Biochemist: The target is the small subunit of nitrite reductase [NAD(P)H] from Pseudomonadota, possibly a single domain of it. Its site poses a mixed problem. Strand residues offer a nonpolar patch of isoleucine, phenylalanine and alanine, while a nearby loop runs alanine, alanine, proline and then a charged aspartate. Exposed backbone and a few polar side chains lie between. A binder has to cover the greasy part without neglecting the charge and the polar groups.

The target sequence is: MTEWKPICRVDDIPVLGSRRVARPQGLDVAIFRNDSGGVFALLDRCPHKGGPLSQGIVFGTHVACPMHNWTIGLCDGQAAAPDEGCTPKFAVKVEDGVVLLDAQELATVATDLTRPVAGPARRVSVA

The starting binder, a 76-residue helical minibinder, is: GEEEDEDDERRRRRRENNIRIFKSALKLLRRADPSLRRQIERLERMFMKNPDDPPMMRYLYRLHRRLRGMSRLDRQ

Predicted structure:
Amino acid sequence: MTEWKPICRVDDIPVLGSRRVARPQGLDVAIFRNDSGGVFALLDRCPHKGGPLSQGIVFGTHVACPMHNWTIGLCDGQAAAPDEGCTPKFAVKVEDGVVLLDAQELATVATDLTRPVAGPARRVSVA
Amino acid sequence: GEEEDEDDERRRRRRENNIRIFKSALKLLRRADPSLRRQIERLERMFMKNPDDPPMMRYLYRLHRRLRGMSRLDRQ
Repeated sequence: MTEWKPICRVDDIPVLGSRRVARPQGLDVAIFRNDSGGVFALLDRCPHKGGPLSQGIVFGTHVACPMHNWTIGLCDGQAAAPDEGCTPKFAVKVEDGVVLLDAQELATVATDLTRPVAGPARRVSVA
Repeated sequence: GEEEDEDDERRRRRRENNIRIFKSALKLLRRADPSLRRQIERLERMFMKNPDDPPMMRYLYRLHRRLRGMSRLDRQ
């Protein structure tokens, strides 16, 4: 059974913006809201060089990192072409205007700061 | 050859992404502060001349951030 943790109201998240969630242990989580009612959550860390996605510009189902303009998919945390890489996504649920996150993901994802958690792909692509 | 074509495609996609980012930011700015209309129109003209200009993108992010505000939720 998934344990859902209430975080904030949807109205607390700026339209086309985000709200950062601090955790007792681990990197911050960014909660995004687009202009069509979507609510999304990613680790607050761009896969490029760790830029703060929570300070990025939201458009459609993507957010642009303010450091180097990498575009990251809000649904899957993956960098859009031509860039490659990913950052962890967090499951989001909205009930009665309240944003809820998966408590187990909050306790485990990117909470071991000695491990890599996001980054560009290093694989050589074969055409 | 193929290497140059792939580099051209990467530049094109970055440019397309930058244009999408810029238009979204301008949409929010127009809604948030109508008094910035002339400044926004100037930014749009300047941006469309060079949509991958890093100083212009930094300025856009600073302006967007100022109007939007950022806050941090406490742990729950």

How does the starting design meet that surface?

Structural biologist: With two helices. In helix 1, Ile21 of the binder packs on the target's Ile57, Phe59 and Ala64, Arg13 and Arg14 lie on the Ala81-Pro82 loop, and Lys27 forms a salt bridge with the target's Asp35. In helix 3, the binder's Tyr61 packs on Ile57, Cys65 and Pro66 and hydrogen-bonds to Asn69. All of this, structures and binding effects alike, is computed; nothing here has been measured in a laboratory.

Biochemist: Start with helix 3, where the binder's Arg65 hydrogen-bonds to the target's Gln55. In a hypothetical where the starting design acquires R65K, which direction would binding move?

Structural biologist: Probably nowhere; it is predicted to stay flat. Arg65 gives up its hydrogen bond to Gln55, and Lys65 makes no steady contact in its place. The positive charge is kept, and that one hydrogen bond seems to be worth little here. The starting design remains the running best.

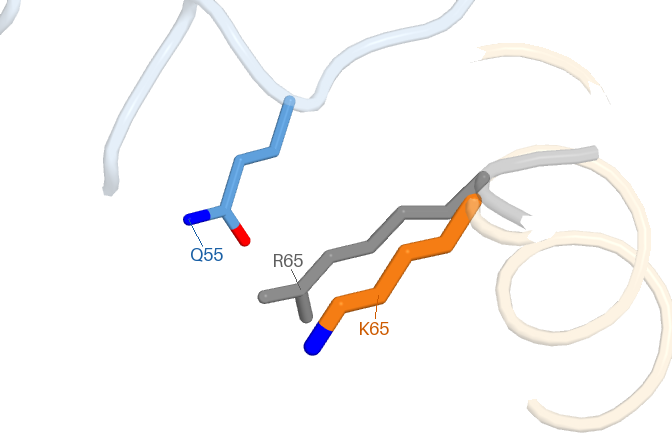
Close-up of R65K, with the old side chain in gray, the new one in orange and the target's Gln55 in blue. The close-ups each come from a single predicted structure, whose polar contacts are dashed; the description keeps to bonds found in a majority of the models.

Biochemist: Next, a pair at the nonpolar patch: I21K in helix 1 and L60W in helix 3. Explain how I21K with L60W changes binding to the target.

Structural biologist: The pair is predicted to erode binding. Ile21 packs on the target's Ile57, Phe59 and Ala64, and Leu60 also packs on Ile57. The variant's placement is not predicted reliably, so its new contacts can't be read. A charged lysine facing a nonpolar patch is a plausible cause, but the two mutations come together and the blame can't be divided. Neither is kept.

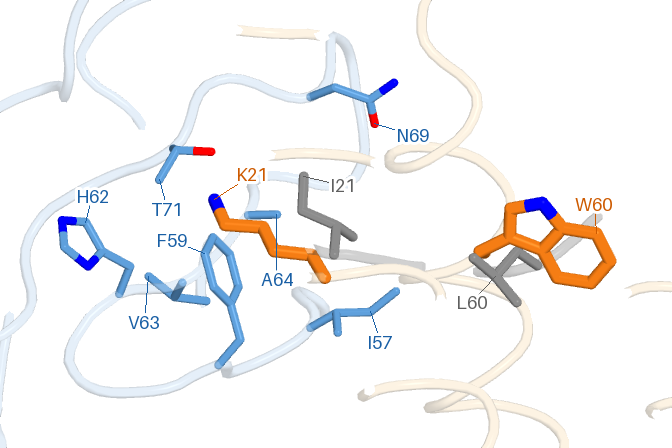
Close-up of I21K and L60W, laid onto the earlier design's pose, with the target's Ile57, Phe59, His62, Val63, Ala64, Asn69 and Thr71.

Biochemist: Now R13L, beside the target's alanine-proline loop, together with L29W, further along helix 1. What happens to binding if we go with R13L and L29W?

Structural biologist: It improves, according to the predictions. Arg13 packs on the target's Ala81; Leu13 packs on both Ala81 and Pro82. Position 29 has no steady target contact before or after. A nonpolar leucine plausibly suits that loop better than a charged arginine, though this design alone can't separate the two mutations. Both are carried forward, so the running best now has Leu13 and Trp29.

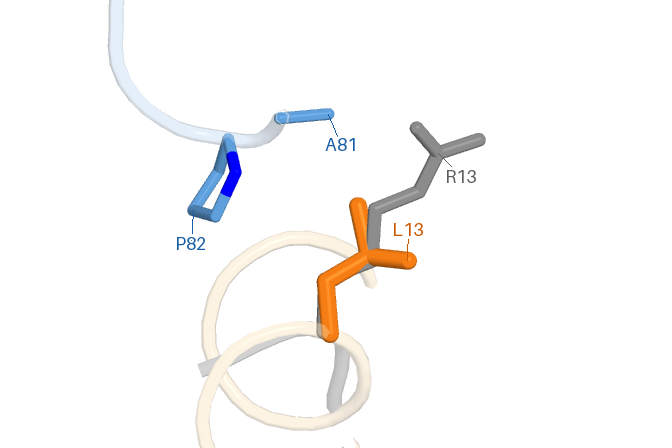
Close-up of R13L, with the target's Ala81 and Pro82.

Biochemist: Back to the patch, with I21L in helix 1 and Y61Q in helix 3. Categorise this pair: affinity-enhancing, affinity-reducing, or affinity-neutral.

Structural biologist: Affinity-reducing, by prediction. In the running best, Ile21 packs on the target's Ile57, Phe59 and Ala64. Tyr61 packs on Ile57, Ala64, Cys65 and Pro66, and hydrogen-bonds to Asn69 and to the backbone of Cys65. The variant has no reliable pose to compare. Glutamine lacks tyrosine's aromatic ring, which may matter, but I21L could share the cost. The running best keeps Ile21 and Tyr61.

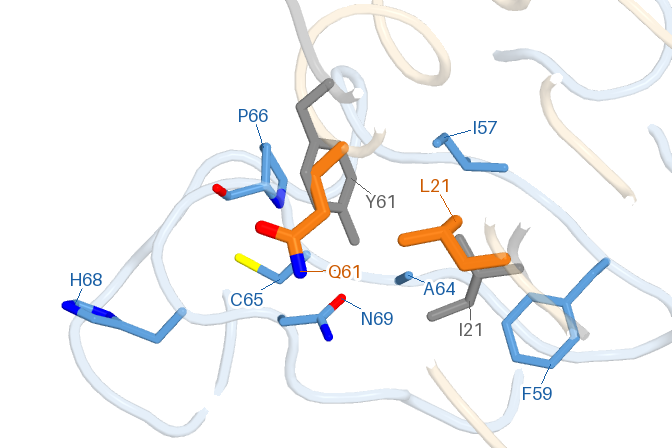
Close-up of Y61Q and I21L, laid onto the earlier design's pose, with the target's Ile57, Phe59, Ala64, Cys65, Pro66, His68 and Asn69.

Biochemist: Near the end of helix 3, Asp74 has no steady contact with the target. Rate D74E as positive, negative, or null for affinity.

Structural biologist: Null, most likely. The longer Glu74 does pack on the target's Arg19, a residue of opposite charge, yet the predicted binding doesn't move. A new contact this far out on the edge apparently adds little. Asp74 stays in the running best.

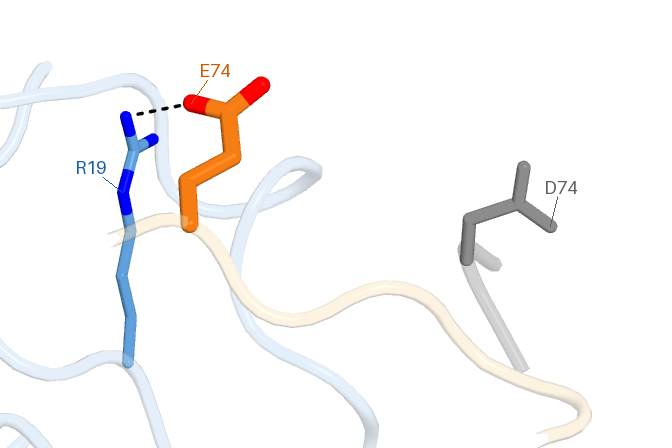
Close-up of D74E, with the old binder laid onto the new pose and the target's Arg19.

Biochemist: Two residues on, at the binder's very end, Gln76 only grazes the target's Asp11 and Arg33. If the running best acquires Q76E, which direction would binding move?

Structural biologist: Neither, as far as the predictions show; it stays about level. Glu76 leaves Asp11 and Arg33 and comes only marginally near Arg19. With such faint contact on both sides of the swap, the added negative charge has little to act on. Gln76 is retained.

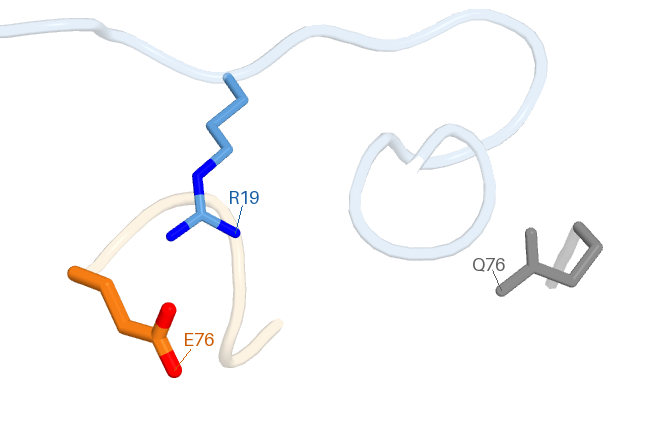
Close-up of Q76E, with the old binder laid onto the new pose and the target's Arg19.

Biochemist: In helix 1 of the running best, Arg14 packs on the target's Pro82 and forms a salt bridge with Asp83, while Arg31 lies loosely near Val15. Explain how R14K with R31Y changes binding.

Structural biologist: It is predicted to leave binding as is. Lys14 keeps both the packing on Pro82 and the salt bridge with Asp83, as its positive charge would allow. Tyr31 makes no steady contact. Elsewhere, the binder's Arg10 gains a salt bridge with Asp83 and Tyr61 packs on Asn69, while Asn17 loses its hydrogen bond to the backbone of Ala81. The sum is flat, and neither mutation is carried forward.

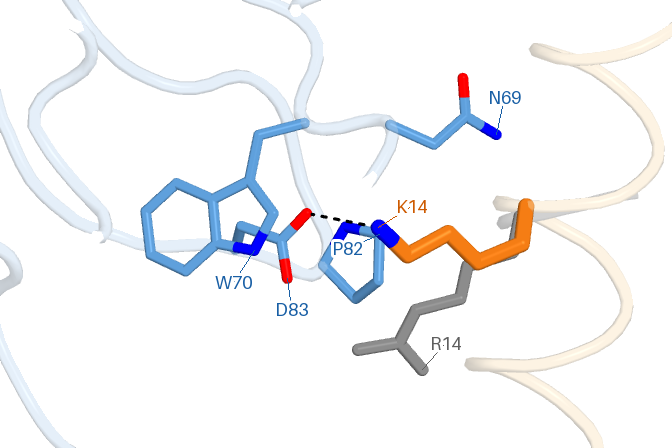
Close-up of R14K, with the target's Asn69, Trp70, Pro82 and Asp83.

Biochemist: Tyr61 again, this time by itself: Y61H. What happens to binding if we go with it?

Structural biologist: It improves by a large margin in the predictions. His61 still packs on the target's Ile57, Ala64 and Pro66 and still hydrogen-bonds to Asn69. It loses tyrosine's packing on Cys65 and the hydrogen bond to that residue's backbone. Meanwhile, the binder's Met57 now packs on Asn69 and Arg65 on Gln55. Histidine is a smaller aromatic that remains polar, which may let its neighbours settle closer. Y61H joins R13L and L29W in the running best.

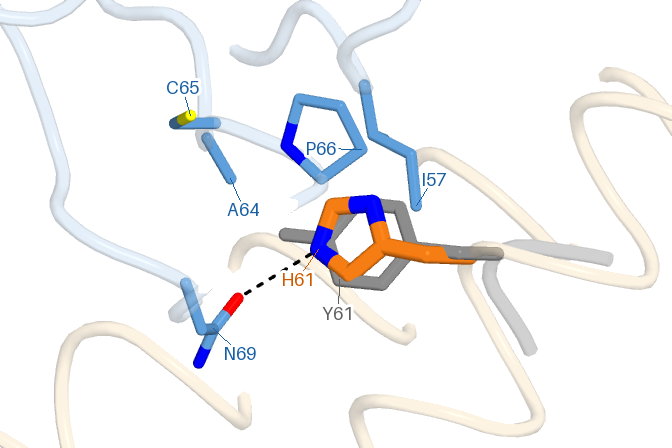
Close-up of Y61H, with the target's Ile57, Ala64, Cys65, Pro66 and Asn69.

Biochemist: Position 14 again, where the running best has Arg14 on Pro82 and Asp83. Categorise R14S: affinity-enhancing, affinity-reducing, or affinity-neutral.

Structural biologist: Affinity-reducing, and strongly so by prediction. Ser14 has no steady target contact, so the Pro82 packing and the Asp83 salt bridge both go. The pose shifts too, and the binder's Leu13 no longer packs on Ala81. Serine is short and uncharged, so it can't replace what arginine does beside an aspartate. Arg14 stays.

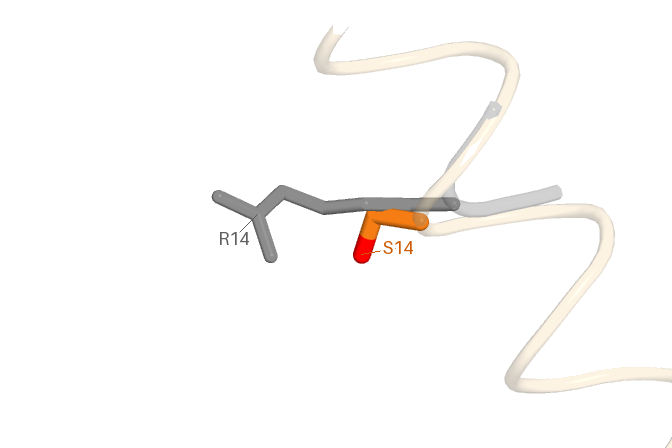
Close-up of R14S, with the old binder laid onto the new pose and no target residue close enough to be drawn.

Biochemist: In helix 3, Arg68 hydrogen-bonds to the backbone of the target's Ser54. Rate R68F as positive, negative, or null for affinity.

Structural biologist: Null, most likely. Phe68 loses that hydrogen bond and finds no steady contact of its own. Since the predicted binding holds level anyway, Arg68 seems to contribute little. It remains in the running best all the same.

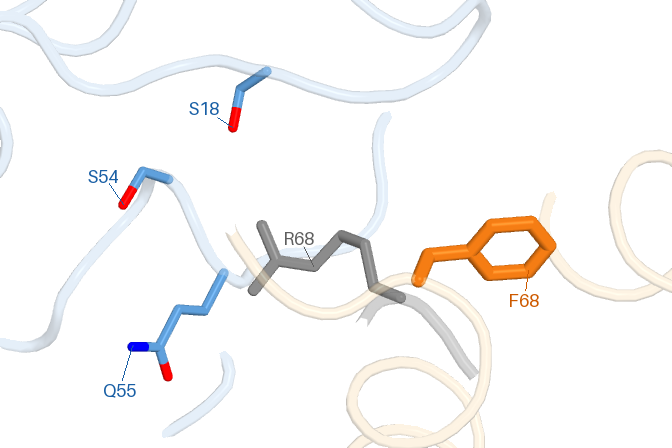
Close-up of R68F, with the target's Ser18, Ser54 and Gln55.

Biochemist: Met57, at helix 3, packs on the target's Asn69. Suppose the running best acquires M57K. Which way does binding go?

Structural biologist: Downward, most likely, and by a lot. Yet Lys57 still packs on Asn69, so the listed contacts don't explain the drop. What does change is the character of the side chain, from nonpolar to charged, and that may be the cost. Met57 is kept.

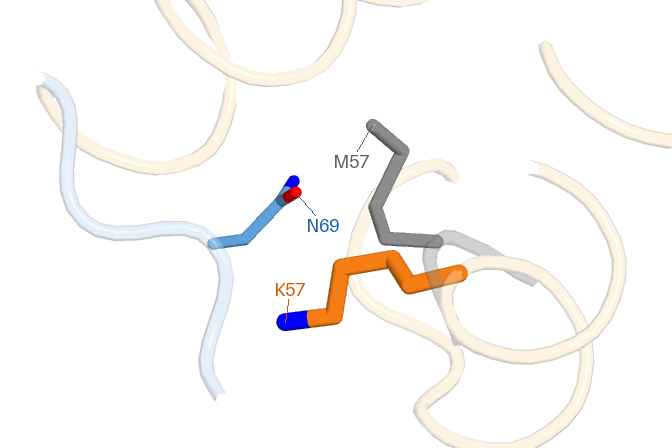
Close-up of M57K, with the target's Asn69.

Biochemist: Two arginines at once: R20F in helix 1, where Arg20 packs on the target's Phe59, and R65M in helix 3, where Arg65 packs on Gln55. How does the pair change binding?

Structural biologist: It weakens binding, the predictions suggest. Phe20 still packs on Phe59 and Met65 still packs on Gln55, so the contacts give no reason. Both mutations remove a positive charge, but nothing here shows which one matters. Both arginines stay in the running best.

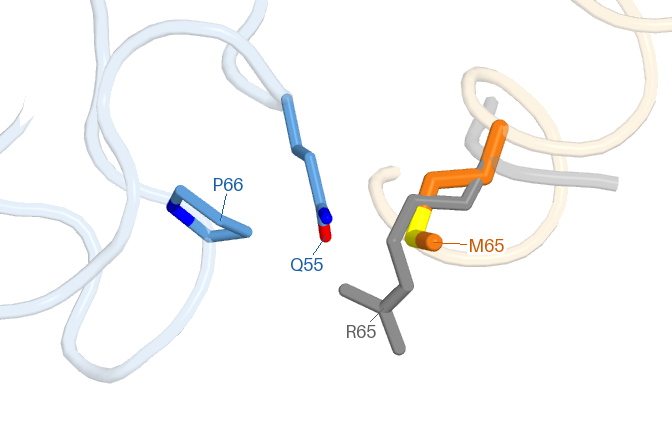
Close-up of R65M, with the target's Gln55 and Pro66.

Biochemist: Ile21 by itself now, swapped for another nonpolar residue: I21M. What happens to binding?

Structural biologist: It gets better, by prediction. Met21 keeps its packing on the target's Ile57 and Phe59 but gives up Ala64, while the binder's Asn17 gains packing on Thr71. Methionine stays nonpolar, as the patch would favor, though the contacts alone don't show why it beats isoleucine. I21M is carried forward with R13L, L29W and Y61H.

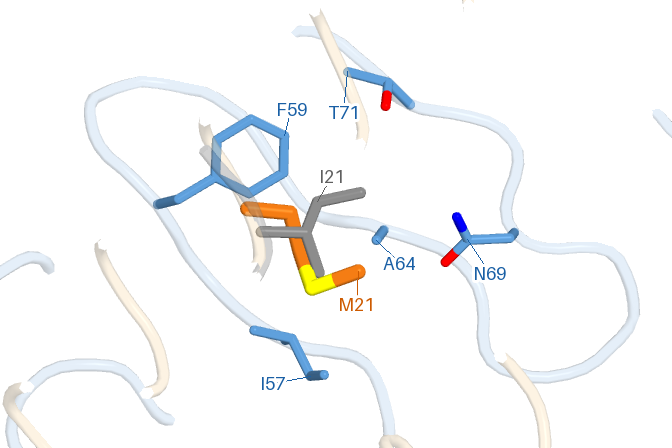
Close-up of I21M, with the target's Ile57, Phe59, Ala64, Asn69 and Thr71.

Biochemist: One turn further along helix 1, Ala25 sits lightly against the target's Ile57. Is A25I affinity-enhancing, affinity-reducing, or affinity-neutral?

Structural biologist: Affinity-reducing, with a large predicted loss. Ile25 makes no steady target contact, and the binder is placed differently altogether. Isoleucine is much bulkier than alanine, so there may simply be no room for it at this position. Ala25 stays.

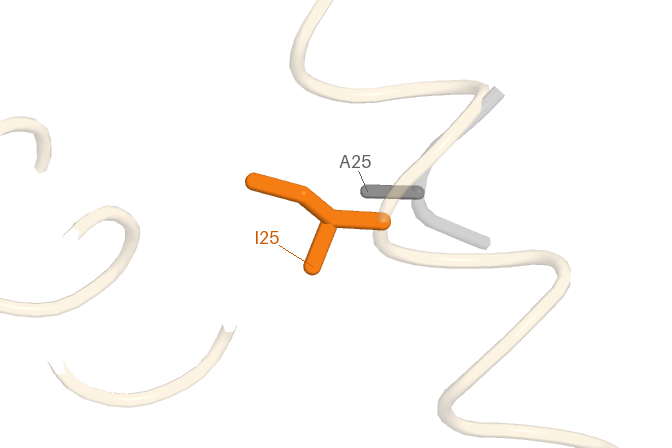
Close-up of A25I, with the old binder laid onto the new pose and no target residue close enough to be drawn.

Biochemist: L13R puts the starting arginine back at position 13 while leaving Trp29 in place. Rate it as positive, negative, or null for affinity.

Structural biologist: Negative, most likely, and heavily so. Leu13 packs on the target's Ala81 and Pro82; Arg13 merely brushes them. The salt bridge between the binder's Lys27 and the target's Asp35 also disappears. This tests position 13 alone, and it supports the idea that a nonpolar side chain suits the loop here. Leu13 remains.

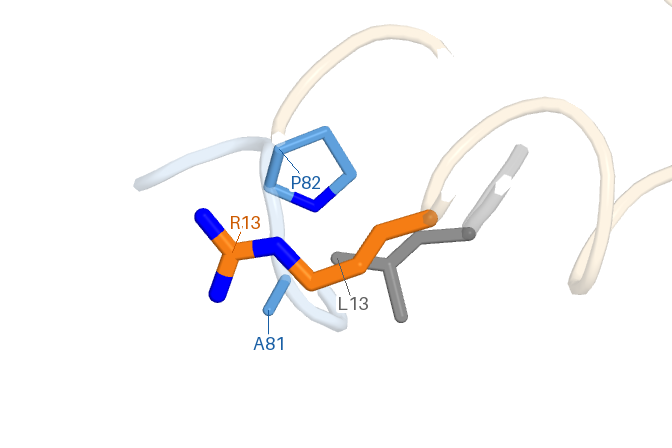
Close-up of L13R, with the target's Ala81 and Pro82.

Biochemist: Asn17 packs on the target's Thr71 and hydrogen-bonds to the backbone of Ala81. In a hypothetical where the running best acquires N17K, which direction would binding move?

Structural biologist: Downward, most likely, and far. Lys17 keeps the hydrogen bond to Ala81's backbone but loses Thr71. The pose shifts: the binder's Arg10 loses its packing on Pro82 and its hydrogen bond to that residue's backbone, and Leu13 comes off Ala81. Lysine is longer and charged, and may not fit where asparagine does. The mutation is dropped.

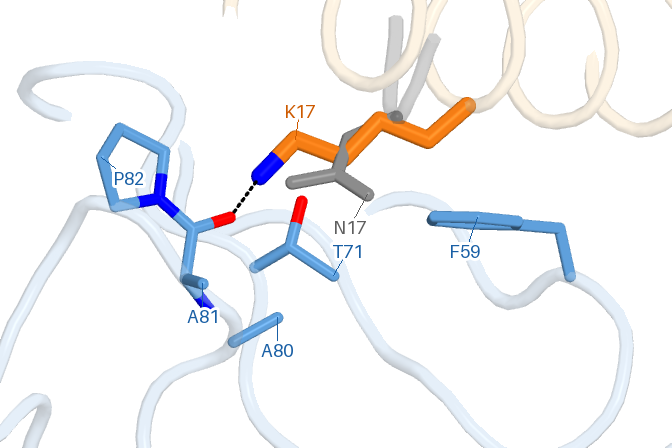
Close-up of N17K, with the target's Phe59, Thr71, Ala80, Ala81 and Pro82.

Biochemist: So which design comes out on top overall?

Structural biologist: The one carrying R13L, L29W, Y61H and I21M, which is predicted to bind far better than the starting design. Its sequence is: GEEEDEDDERRRLRRENNIRMFKSALKLWRRADPSLRRQIERLERMFMKNPDDPPMMRYLHRLHRRLRGMSRLDRQ

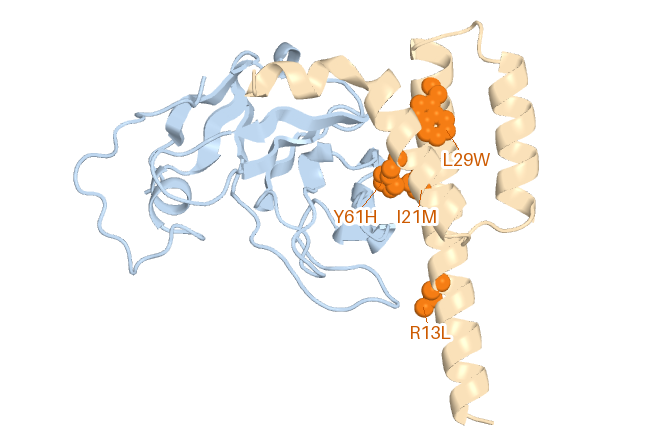
The whole final complex, with the target in pale blue, the binder in pale orange and the side chains that differ from the start as orange spheres.

Biochemist: What, then, does this target want from a binder?

Structural biologist: The predictions favor a helix 1 that matches each part of the surface in turn. Against Ala81 and Pro82, position 13 wants a nonpolar side chain such as leucine. Next to it, position 14 wants a long, positively charged one for Pro82 and Asp83: arginine serves, lysine looks tolerable, and serine fails. Position 17 favors asparagine, which reaches both Thr71 and the backbone of Ala81. Position 21 wants a nonpolar residue over Ile57 and Phe59, with methionine the best seen. Position 25 should stay small.

Biochemist: And helix 3?

Structural biologist: Position 61 favors histidine, which combines an aromatic ring for Ile57, Ala64 and Pro66 with a hydrogen bond to Asn69. Position 57 favors methionine over lysine, for reasons the contacts leave open. Positions 68, 74 and 76 look forgiving in the changes tried, as does 65 when arginine becomes lysine.

Biochemist: What should a designer avoid?

Structural biologist: Charge at position 13, loss of charge at position 14, and bulk at position 25. Lysine at position 21 is also suspect, though it was only seen alongside L60W. Some doubts remain: R20F and R65M were never separated, nor were I21L and Y61Q, and Trp29 has no steady contact to account for any benefit. The broader lesson is that more contacts don't guarantee better predicted binding. Keeping the helix seated on the patch and the loop together seems to matter more than adding a touch at the edge.